Editing a nanobody against dissimilatory sulfite reductase D

The target is dissimilatory sulfite reductase D: MKRIDRHEVIRAIQRHLQLRKEERRLPLIVLKEQLSSVVGYDFDTLRPILLDLYQEGLLISGRTLNSTYFTLPEYV

The starting binder is a nanobody: QVQLVESGGSLVQPGGSLRLSCAASGRTSSIYNTGWFRQAPGKEREFVAAIFDLLDATNYADSAKGRFTLSRDNTKNTVYLQMNSLKPDDTAVYYCAASGRRTGGIGVRGYDYWGQGTQVTVSS

The predicted pose of the binder on its target:
């Protein structure tokens, strides 16, 4: 049984992106290497939740030059 | 822009093994997700397994878990489906599918590129 609520994951990402937006800091993304500190869990733990959100269209992901990024549809 | 060619489909006996290949060509750097679907006569196309590059994740349908293994050779832009302990219920046309979408989709709707399919027949 997973102990992490997927809504907790979305809310953490949303708070981070909203703060960046309010501070006018572009781009409105979270890099893969920043994600653990933004959400509070390591990537291995987050991976199955992130995959479900991605497949459902609730999480957006793509490549940067050197990394992978994540964002939410409302911040695209 | 992306072409997929499946190979390896064959007639095998129950309990046998088979390795399917999906070779990708064209703008393959734009592909994030590659997977296998199958369709038996009179049934809908169903998910078998996929690799999700952006998440470093592989997912398997319940019917495939423990028997099928997905792997990749990036030097050849080829994805393999190793199928072990084959059963007559595994008889189907197997399709390779790929997507470069930044927002995923569920099932067949999440894939933009499709191969022509390769027939797998498991018969006693």
């Amino acid at each position: 049984m997973k102990r992490i609520d997927r809504h907790e994951v979305i809310r953490a990402i949303q708070r981070h992106l909203q703060l960046r937006k309010e501070e006018r800091r572009l781009p409105l993304i979270v890099l893969k290497e920043q994600l653990s500190s933004v959400v509070g869990y390591d990537f291995d733990t987050l991976r199955p939740i992130l995959l479900d959100l991605y497949q459902e269209g609730l999480l957006i992901s793509g490549r940067t030059l050197n990394s992978t990024y994540f964002t939410l549809p409302e911040y695209v | 822009q992306v072409q997929l060619v499946e190979s390896g489909g064959s007639l095998v006996q129950p309990g046998g093994s088979l390795r399917l290949s999906c070779a990708a060509s064209g703008r393959t750097s734009s592909i994030y997700n590659t997977g296998w679907f199958r369709q038996a006569p009179g049934k809908e196309r169903e998910f078998v397994a996929a690799i999700f590059d952006l998440l470093d994740a592989t997912n398997y349908a319940d019917s495939a878990k423990g028997r099928f293994t997905l792997s990749r050779d990036n030097t050849k832009n080829t994805v393999y489906l190793q199928m072990n302990s084959l059963k007559p219920d595994d008889t189907a046309v197997y399709y390779c599918a790929a997507s470069g979408r930044r927002t995923g989709g569920i099932g067949v709707r999440g894939y933009d590129y499709w191969g022509q399919g390769t027939q797998v027949t498991v018969s006693s």

Every structure here, and every effect on binding, comes from computational prediction rather than measurement. Numbering is sequential along each chain, not by an antibody scheme.

The nanobody sits across a helical surface and the neighboring strands of the target. In CDR2, F52 and L55 cover the target's helical L51 and Y54, L54 reaches the target's S61–R63 strand, and D56 pairs with target K32. CDR3 makes backbone hydrogen bonds to target Y54 and S61, while Y32 of CDR1 rests against target R63. Each trial edits the parent sequence, meaning the best design so far, and is compared with it.

Trial 1. With A57G, the binder's predicted hold on the target loosens sharply. The CDR2 alanine rests against target R47, whereas glycine only grazes target R47 and L51. Losing the methyl group probably costs packing and makes the loop more flexible. The parent sequence stays.

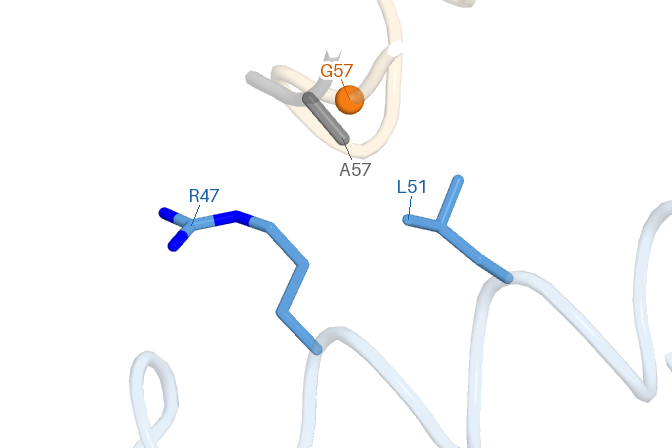
A57G beside target R47 and L51, with the old side chain gray, the new one orange and target residues blue. The close-ups each come from a single predicted structure, whose polar contacts are dashed; the text follows the consensus of the predictions, so the two can differ.

Trial 2. Taken together, N33L, L54I and G105S appear to disfavor binding strongly in the prediction. The variant cannot be placed reliably on the target. Leucine cannot make N33's hydrogen bond to target Y54, and isoleucine branches closer to the backbone than L54 does, but no single edit can be blamed. None is kept.

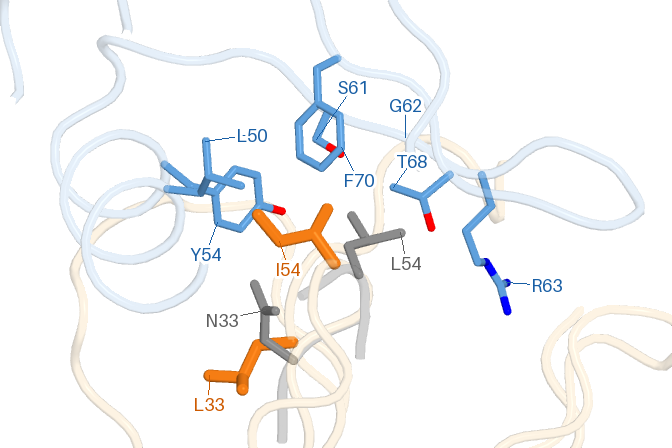
L54I and N33L with target residues including Y54, S61 and R63.

Trial 3. The F52S, L54H, G104A variant loses much of its predicted affinity. Serine hardly reaches target L51 and Y54, which F52 covers. Histidine adds hydrogen bonds to target S61 and T68, while alanine touches target Y54 without G104's backbone bond. The salt bridge to target K32 also goes. The new polar contacts apparently do not compensate, and the edits are dropped.

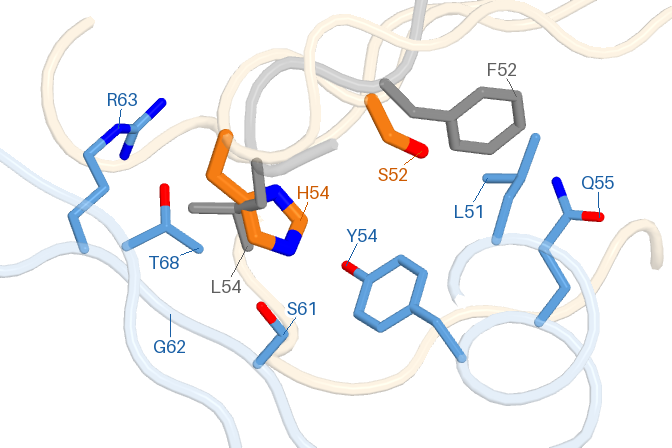
L54H and F52S with target residues including L51, Y54, S61 and T68.

Trial 4. After Y32R, L55F and G104A, the modelled interface is plausibly far less stable. No dependable binding mode emerges. Arginine may repel target R63, phenylalanine may crowd L55's hydrophobic site among target L50, L51, Y54 and F70, and alanine may disturb the CDR3 backbone. The parent sequence stands.

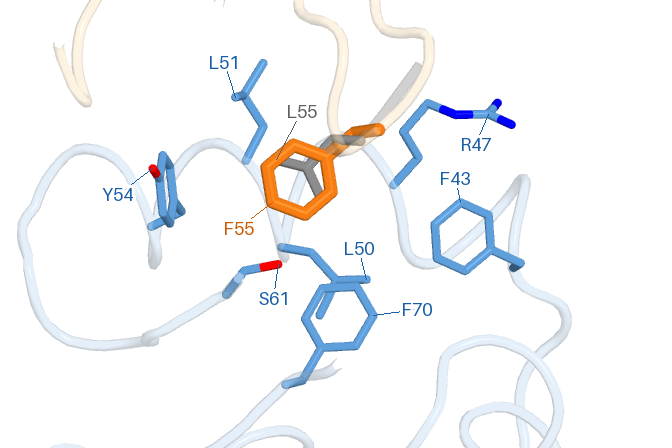
L55F with target residues including L50, L51, Y54 and F70.

Trial 5. With N33Y, D56Y and T103Q installed, the nanobody is expected to prove a much inferior binder. Its position on the target becomes uncertain. All three side chains grow, including T103 beside target G57 and I60, and D56Y removes the charge facing target K32. Crowding is possible but unproven. The edits are discarded.

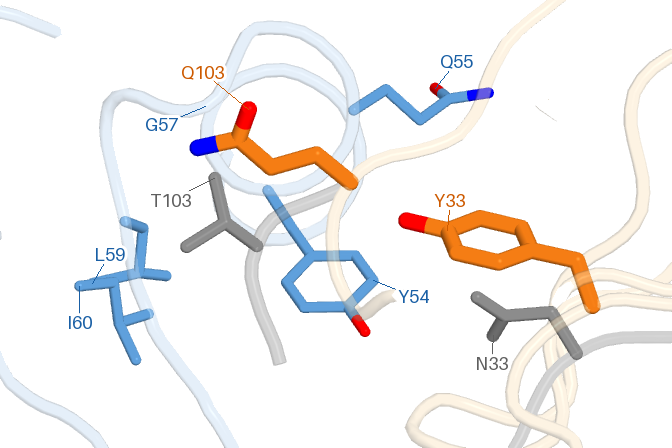
T103Q and N33Y with target residues including Y54, G57 and I60.

Trial 6. With Y32H, L54Y and L55M, the computed hold on the target weakens greatly. There is no trustworthy complex to inspect. Both CDR2 leucines are replaced, one by a bulky ring and one by a flexible chain, which may spoil their fit around target Y54. Nothing carries forward.

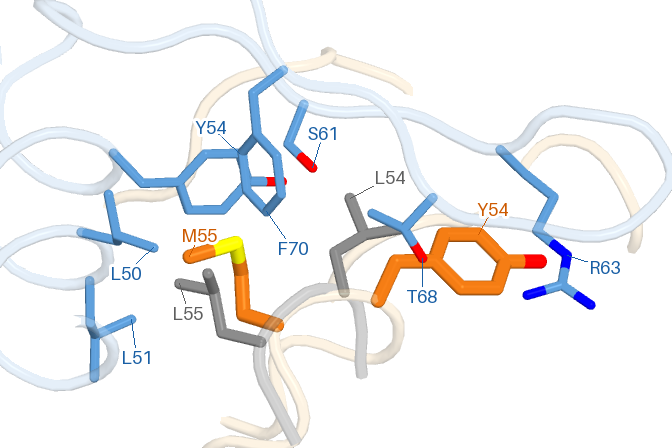
L55M and L54Y with target residues including L50, Y54, R63 and F70.

Trial 7. Taken on its own, F52N appears roughly binding-neutral in the prediction. Asparagine keeps contact with target L51 but gives up the ring's contacts with target Y54 and Q55. Meanwhile, binder L55 reaches target F43 and binder A57 reaches target L51, which may offset the loss. The ring seems dispensable, though the parent sequence retains F52.

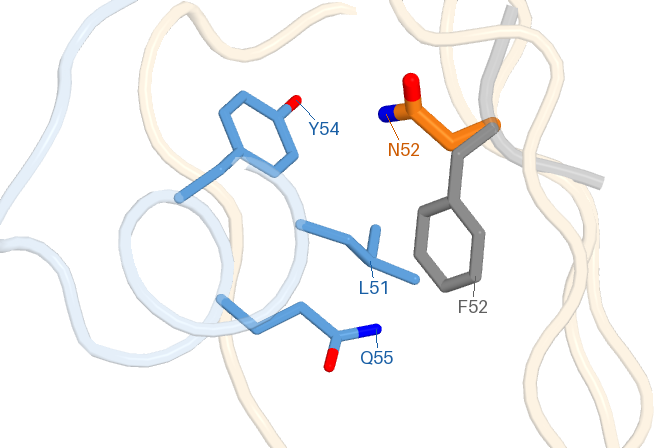
F52N with target L51, Y54 and Q55.

Trial 8. The D56E variant keeps about the same predicted affinity. Aspartate forms a salt bridge with target K32 and a backbone hydrogen bond with target R47. The longer glutamate forms salt bridges with both but loses that hydrogen bond, apparently an even trade. D56 stays.

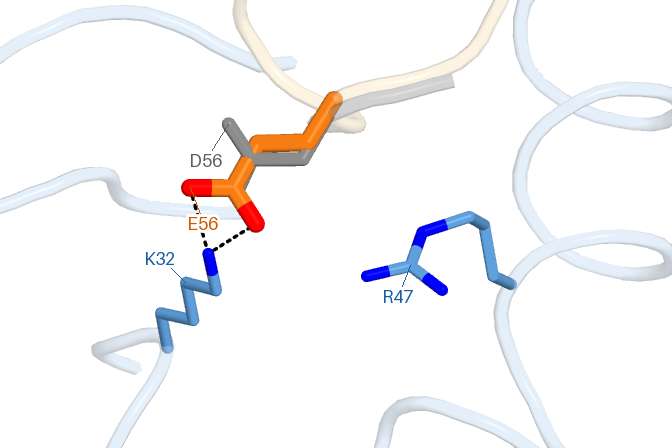
D56E with target K32 and R47.

Trial 9. After Y32F, G104K and G105Y, the predicted interface is plausibly much less stable. The binder finds no reliable placement. Y32F removes only a hydroxyl, but the other edits put large side chains on consecutive glycines beside target Y54 and Q55, where room may be scarce. All three are dropped.

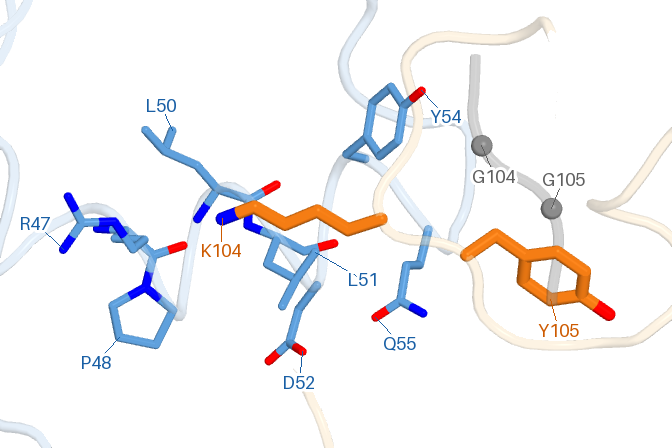
G104K and G105Y, laid onto the parent's pose, with target residues including L51, Y54 and Q55.

Trial 10. With Y32N and R102K installed, the nanobody is predicted to prove a superior binder. Asparagine hydrogen-bonds to target R63, which tyrosine only leans against, and binder I31 gains a backbone bond to the same residue. Lysine preserves R102's bonds to target S61 and Y69 and adds contact with target I60. Either edit could account for the gain, and both enter the parent sequence.

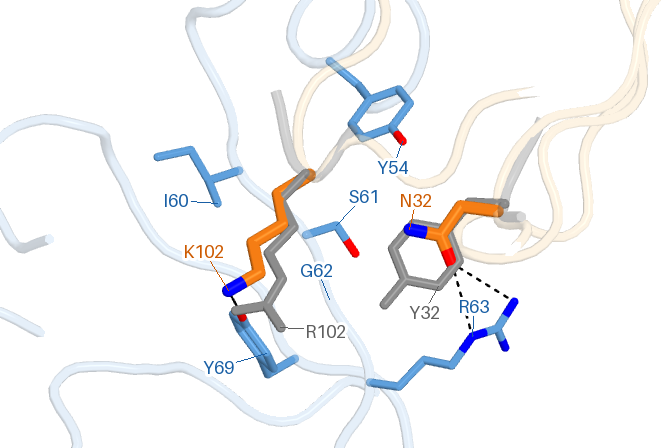
R102K and Y32N with target residues including I60, S61, R63 and Y69.

Trial 11. With L54N, the modelled hold on the target loosens. Leucine lies along target S61, G62, R63 and T68. Asparagine makes hydrogen bonds to target Y54, S61 and T68 but leaves G62 and R63, and binder N32 loses its bond to R63. Nonpolar coverage seems worth more here than added hydrogen bonds. L54 stays.

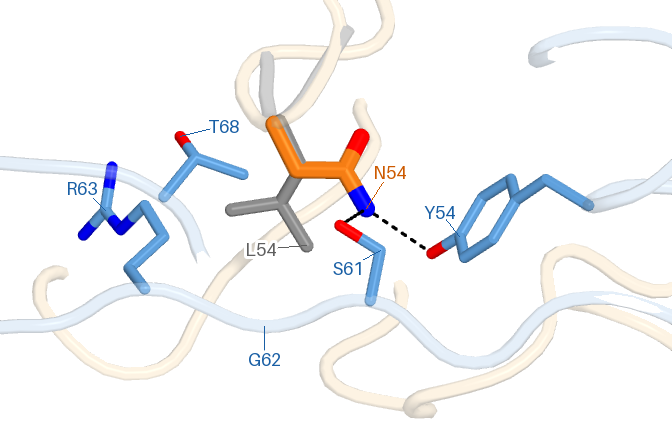
L54N with target Y54, S61, G62, R63 and T68.

Trial 12. Taken together, S29D, L54I and I106E appear strongly unfavorable to predicted binding. Neither new acid finds a firm partner. Isoleucine touches target Y54 and G62 but loses leucine's contacts with S61, R63 and T68, and binder N32 again lets go of target R63. Shape may matter as well as hydrophobicity, although the edits are not separated. None is kept.

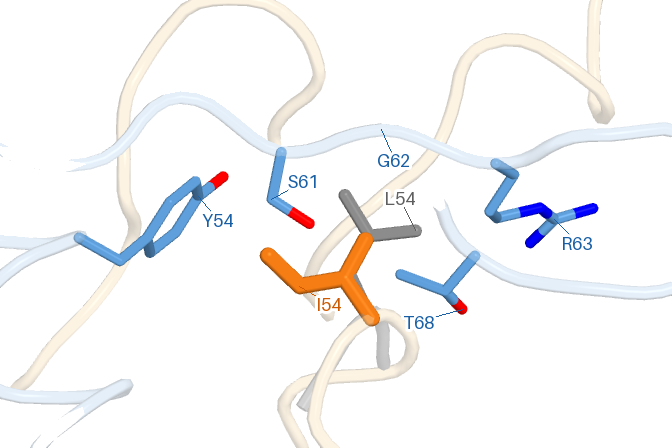
L54I with target Y54, S61, G62, R63 and T68.

Trial 13. The L54M, G104D variant suffers a large loss of predicted affinity. No credible arrangement of the complex appears. Methionine alters the shape facing the target strand, and aspartate adds bulk and charge where G104 bonds to the backbone of target Y54. The parent sequence is unchanged.

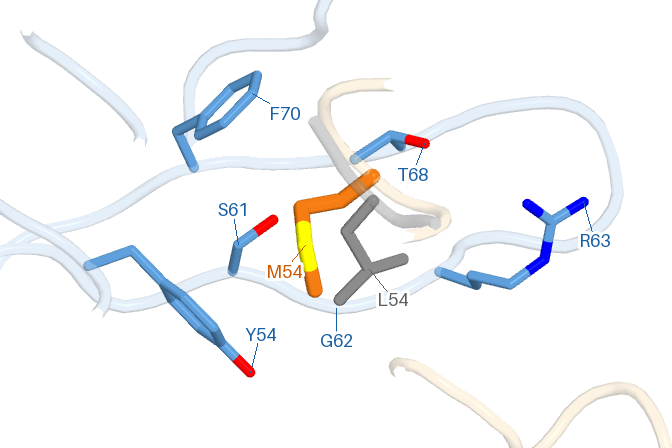
L54M with target residues including Y54, S61, R63 and T68.

Trial 14. After G104L, the computed interface is plausibly far less stable. This edit alone leaves the binder without a reliable placement. Glycine probably permits the close approach or loop conformation needed for the backbone bond to target Y54, consistent with the losses in every variant that replaces it. G104 stays.

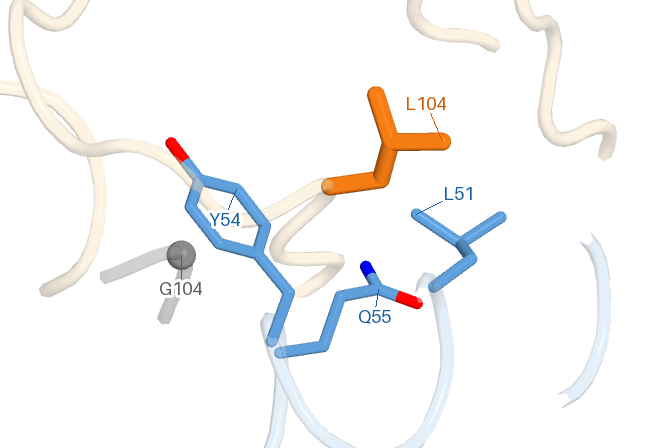
G104L, laid onto the parent's pose, with target L51, Y54 and Q55.

Trial 15. With G110S installed, the nanobody is expected to prove a better binder. Neither residue makes lasting contact with the target. Elsewhere, binder A57 gains contact with target L51, and binder R101 loses its backbone bond to target Y54. The contacts do not explain the gain, though serine might steady CDR3. G110S joins the parent sequence.

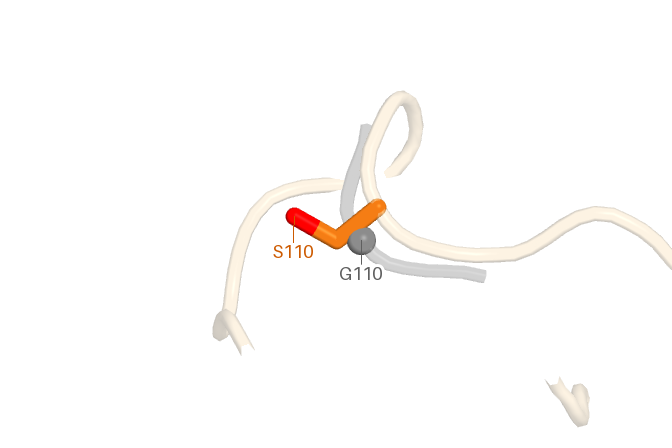
G110S, with no target residue close enough to be drawn.

Trial 16. With L54M and T103N, the predicted hold on the target loosens greatly. Methionine touches the same target residues as leucine. Asparagine keeps threonine's contact with target G57 but trades I60 for Y54, and binder D53 gains a salt bridge with target R63. These modest shifts do not account for so large a loss. Both edits are dropped.

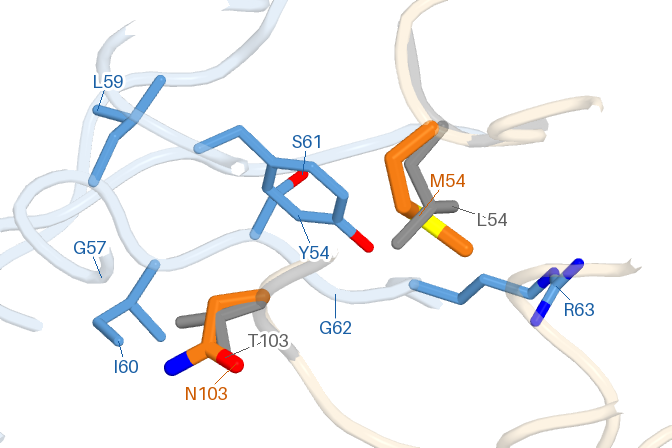
L54M and T103N with target residues including Y54, G57, I60 and R63.

Trial 17. Taken together, F52Y and Y111W appear to disfavor binding in the model. Tyrosine keeps the ring's contacts and hydrogen-bonds to target Q55, but binder N59 loses its own bond to Q55 and binder A57 leaves target L51. The hydroxyl may simply displace an existing partner. Position 111 makes no lasting target contact either way. The parent sequence stands.

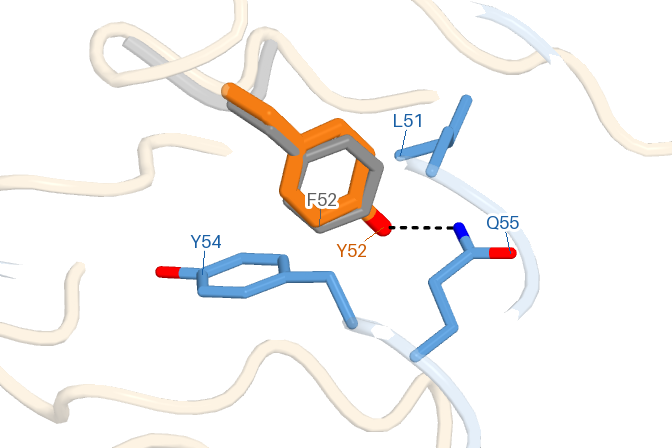
F52Y with target L51, Y54 and Q55.

Trial 18. The G100V, G105R, Y111W variant gains predicted affinity. G105 only brushes target Q55, whereas arginine hydrogen-bonds to the backbone of target E56 at the helix end, where exposed carbonyls suit a positive side chain. Binder V100 and W111 have no steady target contact but might shape the loop, so the credit cannot be assigned. All three are kept.

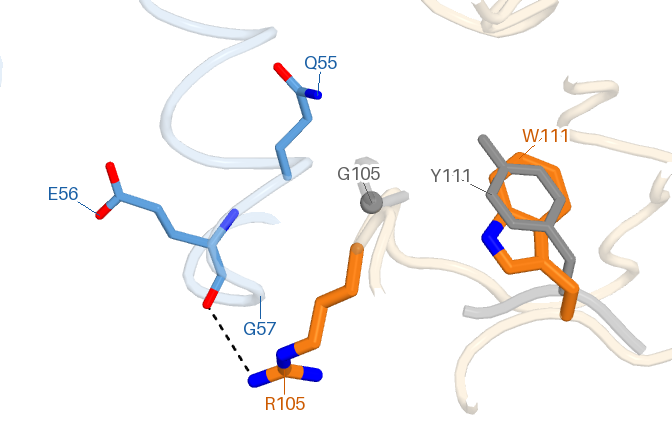
G105R and Y111W with target Q55, E56 and G57.

The best design overall carries Y32N, G100V, R102K, G105R, G110S and Y111W. It is predicted to bind far better than the start, and its interface is modelled with confidence.

Its sequence is: QVQLVESGGSLVQPGGSLRLSCAASGRTSSINNTGWFRQAPGKEREFVAAIFDLLDATNYADSAKGRFTLSRDNTKNTVYLQMNSLKPDDTAVYYCAASVRKTGRIGVRSWDYWGQGTQVTVSS

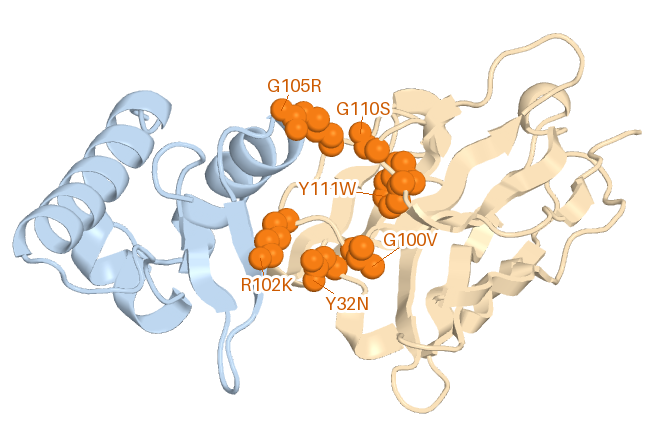
The whole final complex, with the target pale blue, the binder pale orange and side chains that differ from the start as orange spheres.

For this target, the predictions favor a close CDR2 fit flanked by hydrogen bonds. The binder's L54 covers the target's S61–R63 strand, L55 sits among target L50, L51, Y54 and F70, and A57 meets target R47 and L51. Glycine at binder position 104 preserves the backbone bond to target Y54. Around this core, the favored design has asparagines at 32 and 33 for target R63 and Y54, lysine at 102 for target I60, S61 and Y69, threonine at 103 beside target G57, and arginine at 105 for the backbone of target E56. The support for these flanking residues, and for L55, comes only from combined edits.

Binder position 52 tolerates phenylalanine or asparagine, position 56 takes either acid, and serine is favored over glycine at 110, away from the interface. The predictions argue against adding a side chain at 104, removing the methyl group at 57, or trading the leucine at 54 for a polar residue, even one that makes new hydrogen bonds.